Student: The target is the CoA-binding domain-containing protein from Tremella mesenterica: MSTQSDMLNPAMKSFILAPRFAVIGRILSDPTRFDNKVLRFYLSHSLPVTPIKPQSSPQTPSQISEETIEGLSVLSDIAQLGDITNTAISVIIRPDVGVPMIKRLFTGENQPWGVWFQPGAENEELDKFVKENKLEDKVIYGGPCILRS

The starting minibinder is: NRPMTKEEARRFLAEEGKKLFRELERRGRASEKRLEFAAHAYQLAMEQFLPLVEEAREEAARAAQ

This is the structural model for those sequences.
Amino acid sequence: MSTQSDMLNPAMKSFILAPRFAVIGRILSDPTRFDNKVLRFYLSHSLPVTPIKPQSSPQTPSQISEETIEGLSVLSDIAQLGDITNTAISVIIRPDVGVPMIKRLFTGENQPWGVWFQPGAENEELDKFVKENKLEDKVIYGGPCILRS
Amino acid sequence: NRPMTKEEARRFLAEEGKKLFRELERRGRASEKRLEFAAHAYQLAMEQFLPLVEEAREEAARAAQ
Repeated sequence: MSTQSDMLNPAMKSFILAPRFAVIGRILSDPTRFDNKVLRFYLSHSLPVTPIKPQSSPQTPSQISEETIEGLSVLSDIAQLGDITNTAISVIIRPDVGVPMIKRLFTGENQPWGVWFQPGAENEELDKFVKENKLEDKVIYGGPCILRS
Repeated sequence: NRPMTKEEARRFLAEEGKKLFRELERRGRASEKRLEFAAHAYQLAMEQFLPLVEEAREEAARAAQ
């Protein structure tokens, strides 16, 4: 059984080739937060990137103006992103939020280019889903980090 | 199958990096900023991959005792 720890992940090479990116995170305007750092990683390389801040509860505060970081509009749902097949998605959010979102995305007709779960954003449900659906070539999880931390 | 040595892993990563850059050229994505991104992301992956190779070799050595 091959694991992420034993081999170079081919999904990483594919992810890097994507023409555009998205970042799923909670606090995108705070430069000390990891989701902001990943967003700025893409921006520092002048890559097209869309920040996605999922609603964490039905009572979410109504203030959203700070989510226009460097002029980028913030989406509340990955389904609002129009060109998913050309989008590689960085996931930096609790597994109980991020994993269901990605599972729903993969059950649709349009598959994302690739998905990279940062350490702490993954769980056993994700591992089972990836293995059962043979998504190892699209989904990076189990340790690799796009930013060293 | 045995785990790669550290030197085999470095050689493997260097060859895969060359393939990545050639693929960016084929897809018309070889702008300076795009190449900088690919190099930076791949360097970070290399930094994470090599310790995992060392861990796998240590585990194999312990299992052989």

Tutor: All the structures and binding effects here come from computer prediction, not from experiments.

Student: What does F12->W do in the binder's first helix?

Tutor: The design ranks worse. F12 rests against target L8, and with tryptophan the complex has no reliable predicted arrangement. The larger ring may fit poorly there.

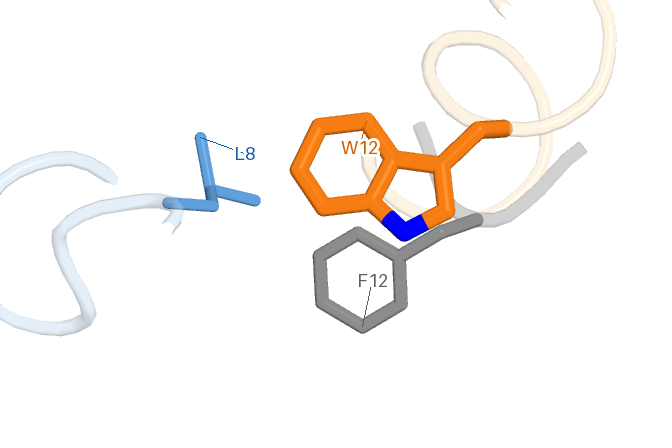
F12->W laid onto the baseline pose near target L8, with the old side chain gray, the new one orange and target residues blue. Here and below, any dashes link polar atoms that lie close in one sampled model; the text counts only contacts that most of the models share.

Student: And Q48->M, in the second helix?

Tutor: Predicted binding is reduced. Q48 touches target C145 and hydrogen-bonds to its backbone. Methionine cannot donate that bond, which may be why the placement becomes uncertain.

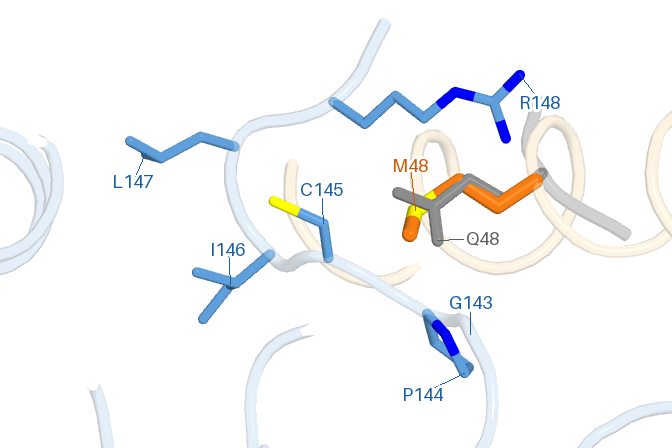
Q48->M near target P144, C145 and I146.

Student: What about L52->G, farther along that helix?

Tutor: It is inferior by the score, with no dependable pose. L52 has no consistent target contact, so contacts don't explain this. Glycine's flexibility may destabilize the helix.

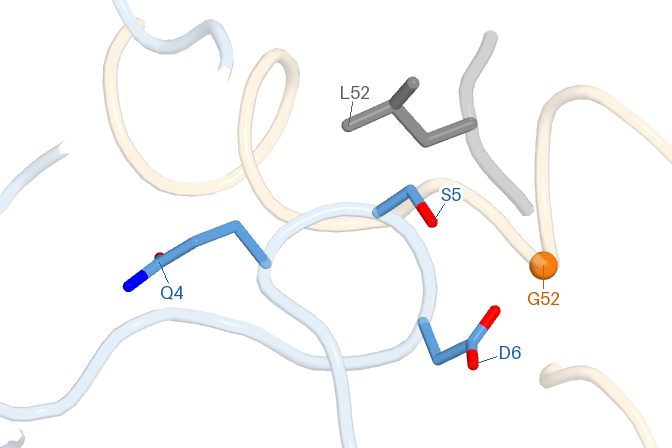
L52->G laid onto the baseline pose near target Q4, S5 and D6.

Student: How does F49->Y fare?

Tutor: The modelled interaction gets weaker. F49 lies against target M7 and L8, and the tyrosine variant has no clear docking position. Its added hydroxyl may be unwelcome among those hydrophobic side chains.

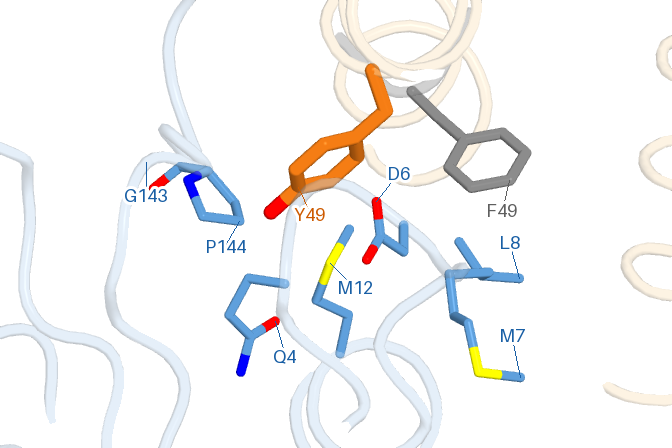
F49->Y laid onto the baseline pose near target M7, L8 and M12.

Student: And F49->Q at the same position?

Tutor: That also ranks worse, again without a trustworthy pose. Glutamine trades the ring for a polar amide, so both results suggest that target M7 and L8 prefer a nonpolar partner.

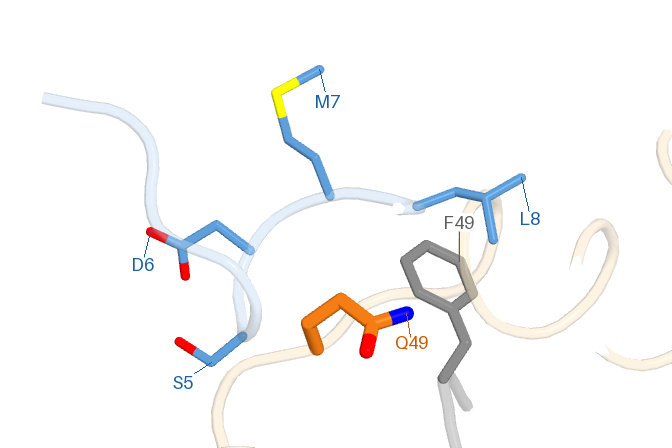
F49->Q laid onto the baseline pose near target M7 and L8.

Student: What happens with R34->E, early in the second helix?

Tutor: It is predicted to diminish binding. R34 hydrogen-bonds to the backbone of target I16, L17 and A18, and touches target L17 and L47. Glutamate cannot donate to backbone carbonyls, a plausible reason the pose becomes unreliable.

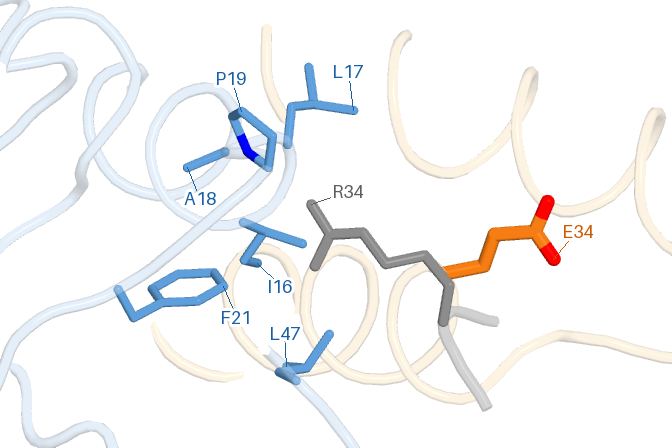
R34->E laid onto the baseline pose near target I16, L17 and A18.

Student: What if the mutation is R34->P?

Tutor: Predicted binding is reduced, and the placement is again doubtful. Proline likewise lacks arginine's reach and hydrogen-bond donors, and it may distort the helix too.

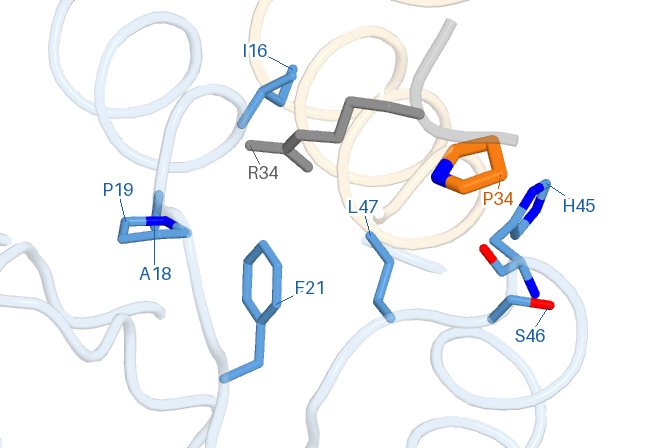
R34->P laid onto the baseline pose near target I16, A18 and L47.

Student: How about A41->Y, midway along that helix?

Tutor: The design is inferior by the score. Binder A41 touches target I16, and tyrosine leaves the docking unsettled. A long, rigid ring with a polar tip may not suit that space.

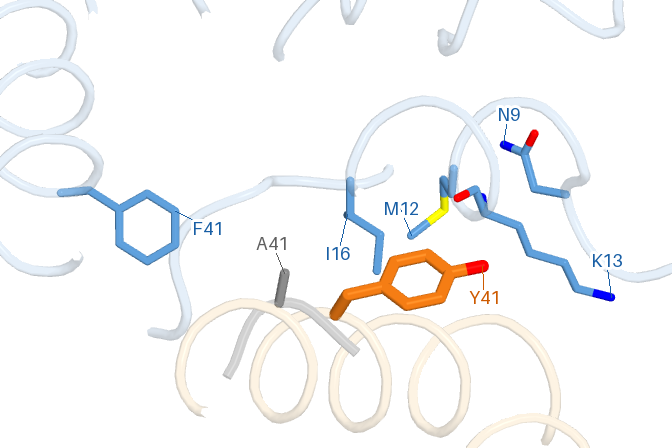
A41->Y near target M12, I16 and F41.

Student: Back in the first helix, what does L20->F do?

Tutor: The modelled interaction gets weaker, with no convincing pose. L20 nestles against target I16 and L17. Phenylalanine is hydrophobic too, so its size or shape is the likelier problem. The starting design remains the baseline.

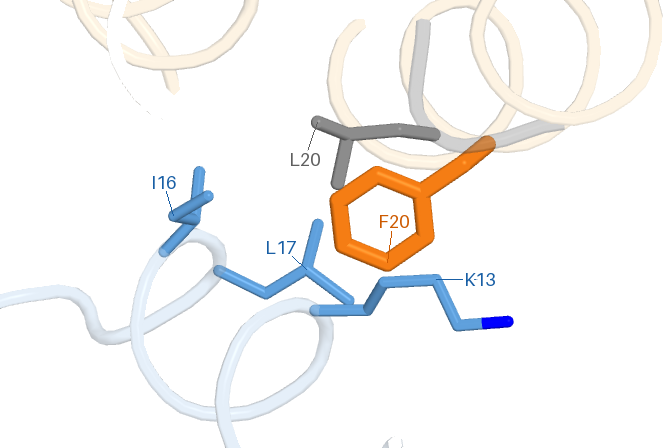
L20->F laid onto the baseline pose near target I16 and L17.

Student: What comes of A45->I, in the second helix?

Tutor: Predicted binding is greatly improved, and this becomes the baseline. Alanine only grazes target M12, whereas isoleucine packs against target L8, M12 and K13. It seems to fill an underused hydrophobic space, helped by the nonpolar stem of that lysine.

Other contacts shift too. Binder H40 gains a hydrogen bond to the backbone of target I146, and binder L44 reaches target W116 and I146. Binder R27 and K33 lose contact with target W113 and S46 respectively, and R34 loses its bond to the backbone of target L17.

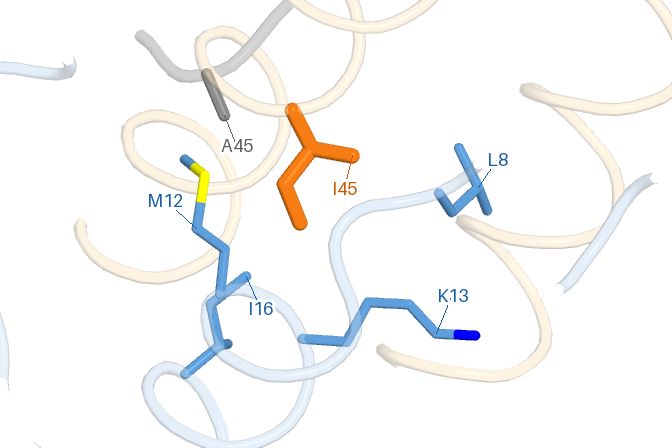
A45->I near target L8, M12, K13 and I16.

Student: With I45 in place, what about A41->L?

Tutor: The modelled interaction gets stronger, so this mutation joins the baseline. Where alanine touches only target I16, leucine also reaches target F41, W116 and I146. Binder Y42 now meets target I16, and binder K33 hydrogen-bonds to the backbone of target S44.

Leucine probably fits this hydrophobic hollow better than tyrosine, though the tyrosine step lacks I45, so the comparison is imperfect.

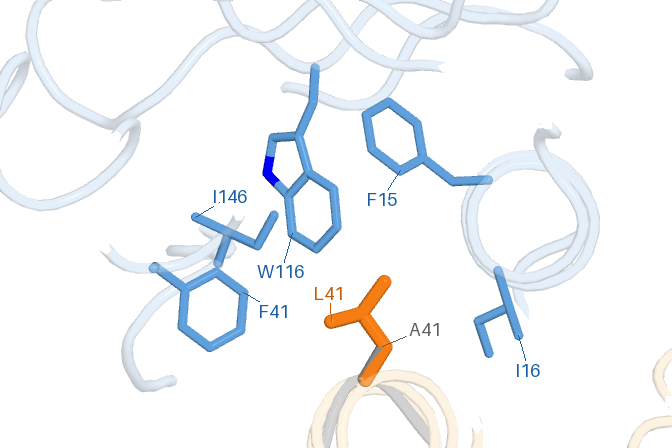
A41->L near target I16, F41, W116 and I146.

Student: How does F49->P compare with that baseline?

Tutor: It ranks far worse. Proline keeps none of the ring's steady contact with target M7 and L8, and may kink the helix. Binder L20 also loses target I16, binder L44 loses target R148, and binder Q48 loses the hydrogen bond it makes to target N9 in this baseline. Binder H40 gains contact with target R148, apparently small compensation.

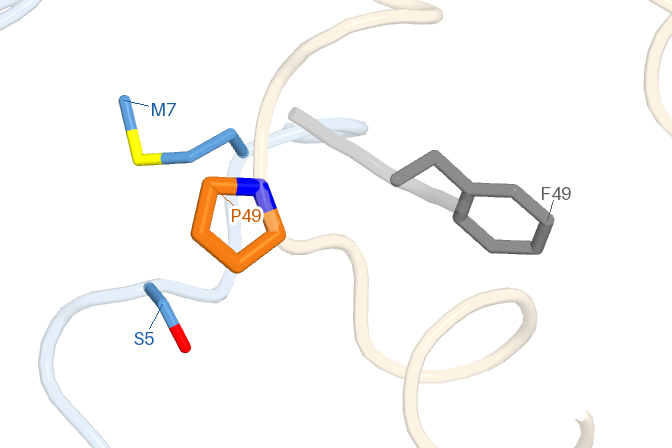
F49->P near target S5 and M7, with the baseline binder laid onto the new pose.

Student: And R29->L, in the loop between the helices?

Tutor: Predicted binding is essentially unchanged, so the baseline keeps R29. Arginine hydrogen-bonds to the backbone of target L17 and rests on target P19, while leucine just brushes L17. Binder R27 picks up contact with target L17, and K33 loses its bond to target S44. These loop contacts appear dispensable or replaceable.

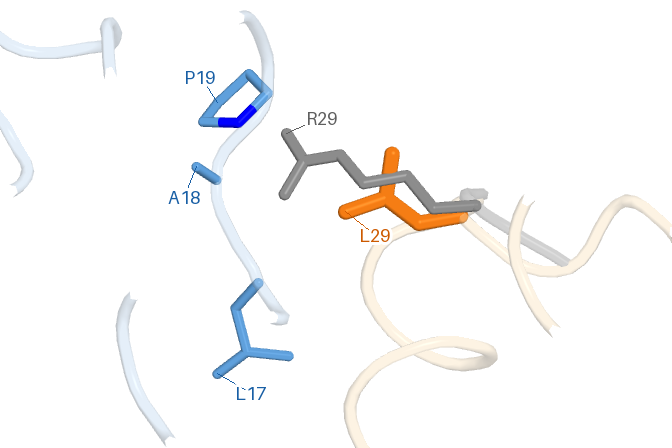
R29->L near target L17, A18 and P19.

Student: What does A56->Q do, late in the second helix?

Tutor: It ranks about the same and is not kept. Alanine has no stable contact, while glutamine hydrogen-bonds to target Q4 and touches target M7. Binder K33's bond to target S44 disappears. A new hydrogen bond at the interface's edge may offer little over bonding to water.

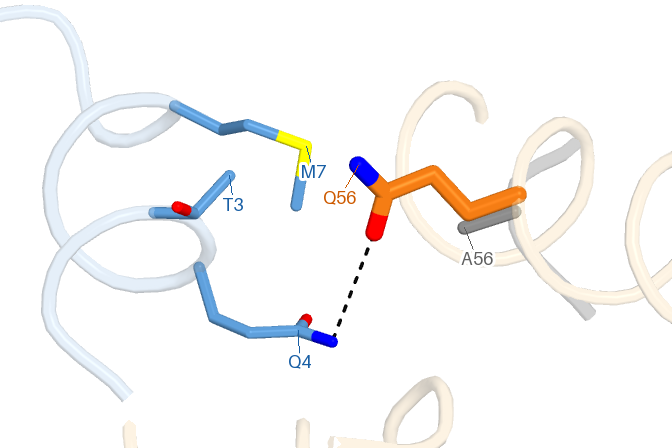
A56->Q near target Q4 and M7.

Student: What is the result of Q48->F?

Tutor: It is predicted to diminish binding. Phenylalanine leans on target P144 but gives up the hydrogen bond to target N9. Binder H40 gains target R148, and K33 loses its bond to target S44. Together with the methionine step, this suggests position 48 favors a polar, hydrogen-bonding side chain.

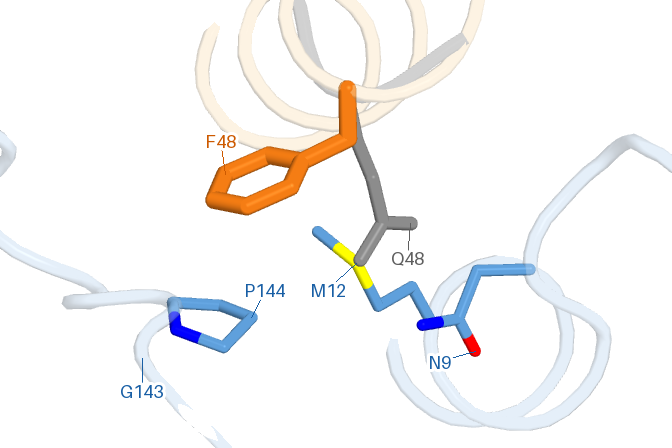
Q48->F near target N9 and P144.

Student: And Y42->W on the binder?

Tutor: The modelled interaction stays about as strong, and the baseline stands. Either ring rests against target I16, and the larger one finds no additional partner.

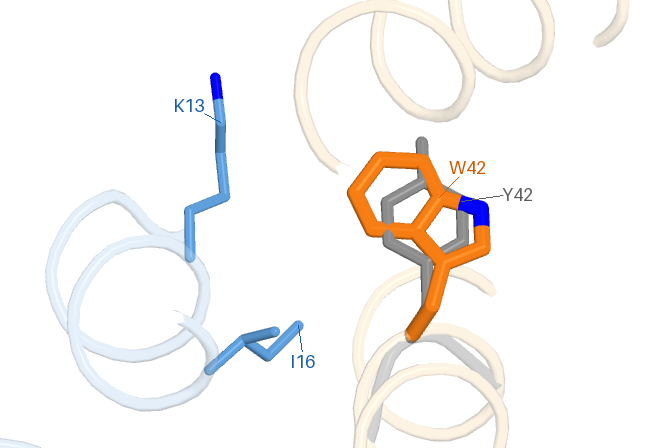
Y42->W near target K13 and I16.

Student: How does L52->K do?

Tutor: It is roughly level by the score, so L52 stays. Leucine touches target M7 in this baseline, while lysine makes no lasting contact, and K33's bond to target S44 goes too. Lysine suits helices, unlike glycine, so this position may matter more for the binder's fold than for contact.

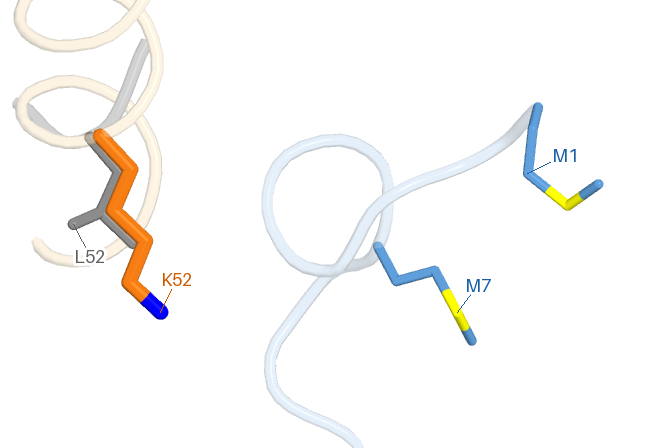
L52->K near target M1 and M7.

Student: What about L20->V?

Tutor: Predicted binding is about unchanged, and the mutation is not carried forward. Valine keeps the contact with target I16 but loses L17. The position seems to tolerate shrinking better than phenylalanine's bulk, although those steps use different baselines.

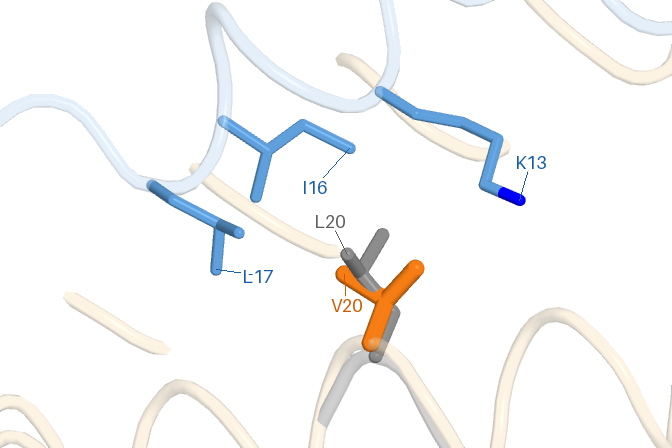
L20->V near target I16 and L17.

Student: What happens with L44->D, in the second helix?

Tutor: The modelled interaction gets much weaker, and no reliable pose remains. Binder L44 packs against target W116, I146 and R148. Despite that nearby positive arginine, putting a short, charged side chain against a largely hydrophobic surface is probably costly.

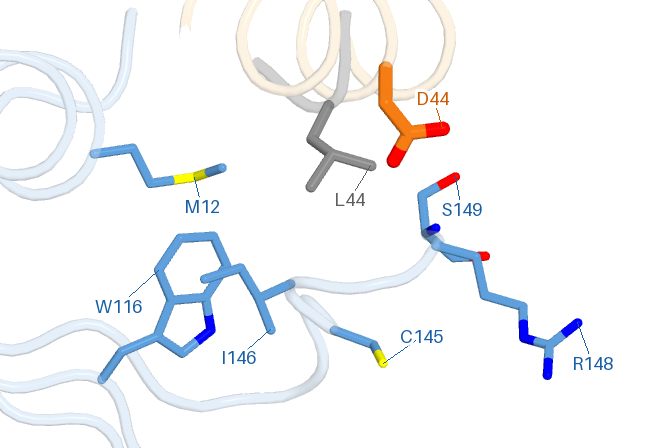
L44->D laid onto the baseline pose near target W116, I146 and R148.

Student: Which design is best overall?

Tutor: The one carrying A45->I and A41->L. It ranks far better than the start, and its interface is predicted with confidence. Its sequence is: NRPMTKEEARRFLAEEGKKLFRELERRGRASEKRLEFAAHLYQLIMEQFLPLVEEAREEAARAAQ

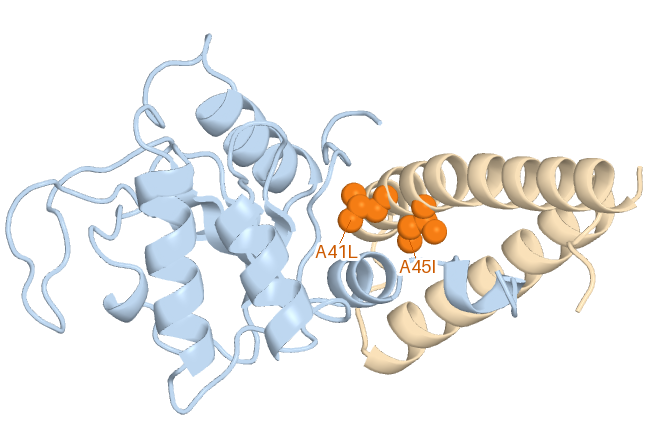
The final complex, with the target pale blue, the binder pale orange and side chains that differ from the start as orange spheres.

Student: So what does this target want from a binder?

Tutor: The predictions favor a helix with well-fitted hydrophobic side chains: binder I45 against target L8, M12 and K13, binder L41 against target I16, F41, W116 and I146, and binder L44 against target W116 and I146. Binder F49 covers target M7 and L8, while F12 and an aliphatic residue at 20 add packing from the first helix. Binder F37 also packs broadly, including on target F21 and Y42, but no step probes it.

Around that core, they favor hydrogen-bonding side chains at binder R34, for the target backbone at I16 and A18, and at Q48, for target N9. Binder positions 29, 42, 52 and 56 tolerate some change, without predicted gain.

They disfavor bulkier rings at binder positions 12 and 20, tyrosine at 41, negative charge at 34 or 44, polar groups at 49, nonpolar replacements at 48, and glycine or proline within the second helix.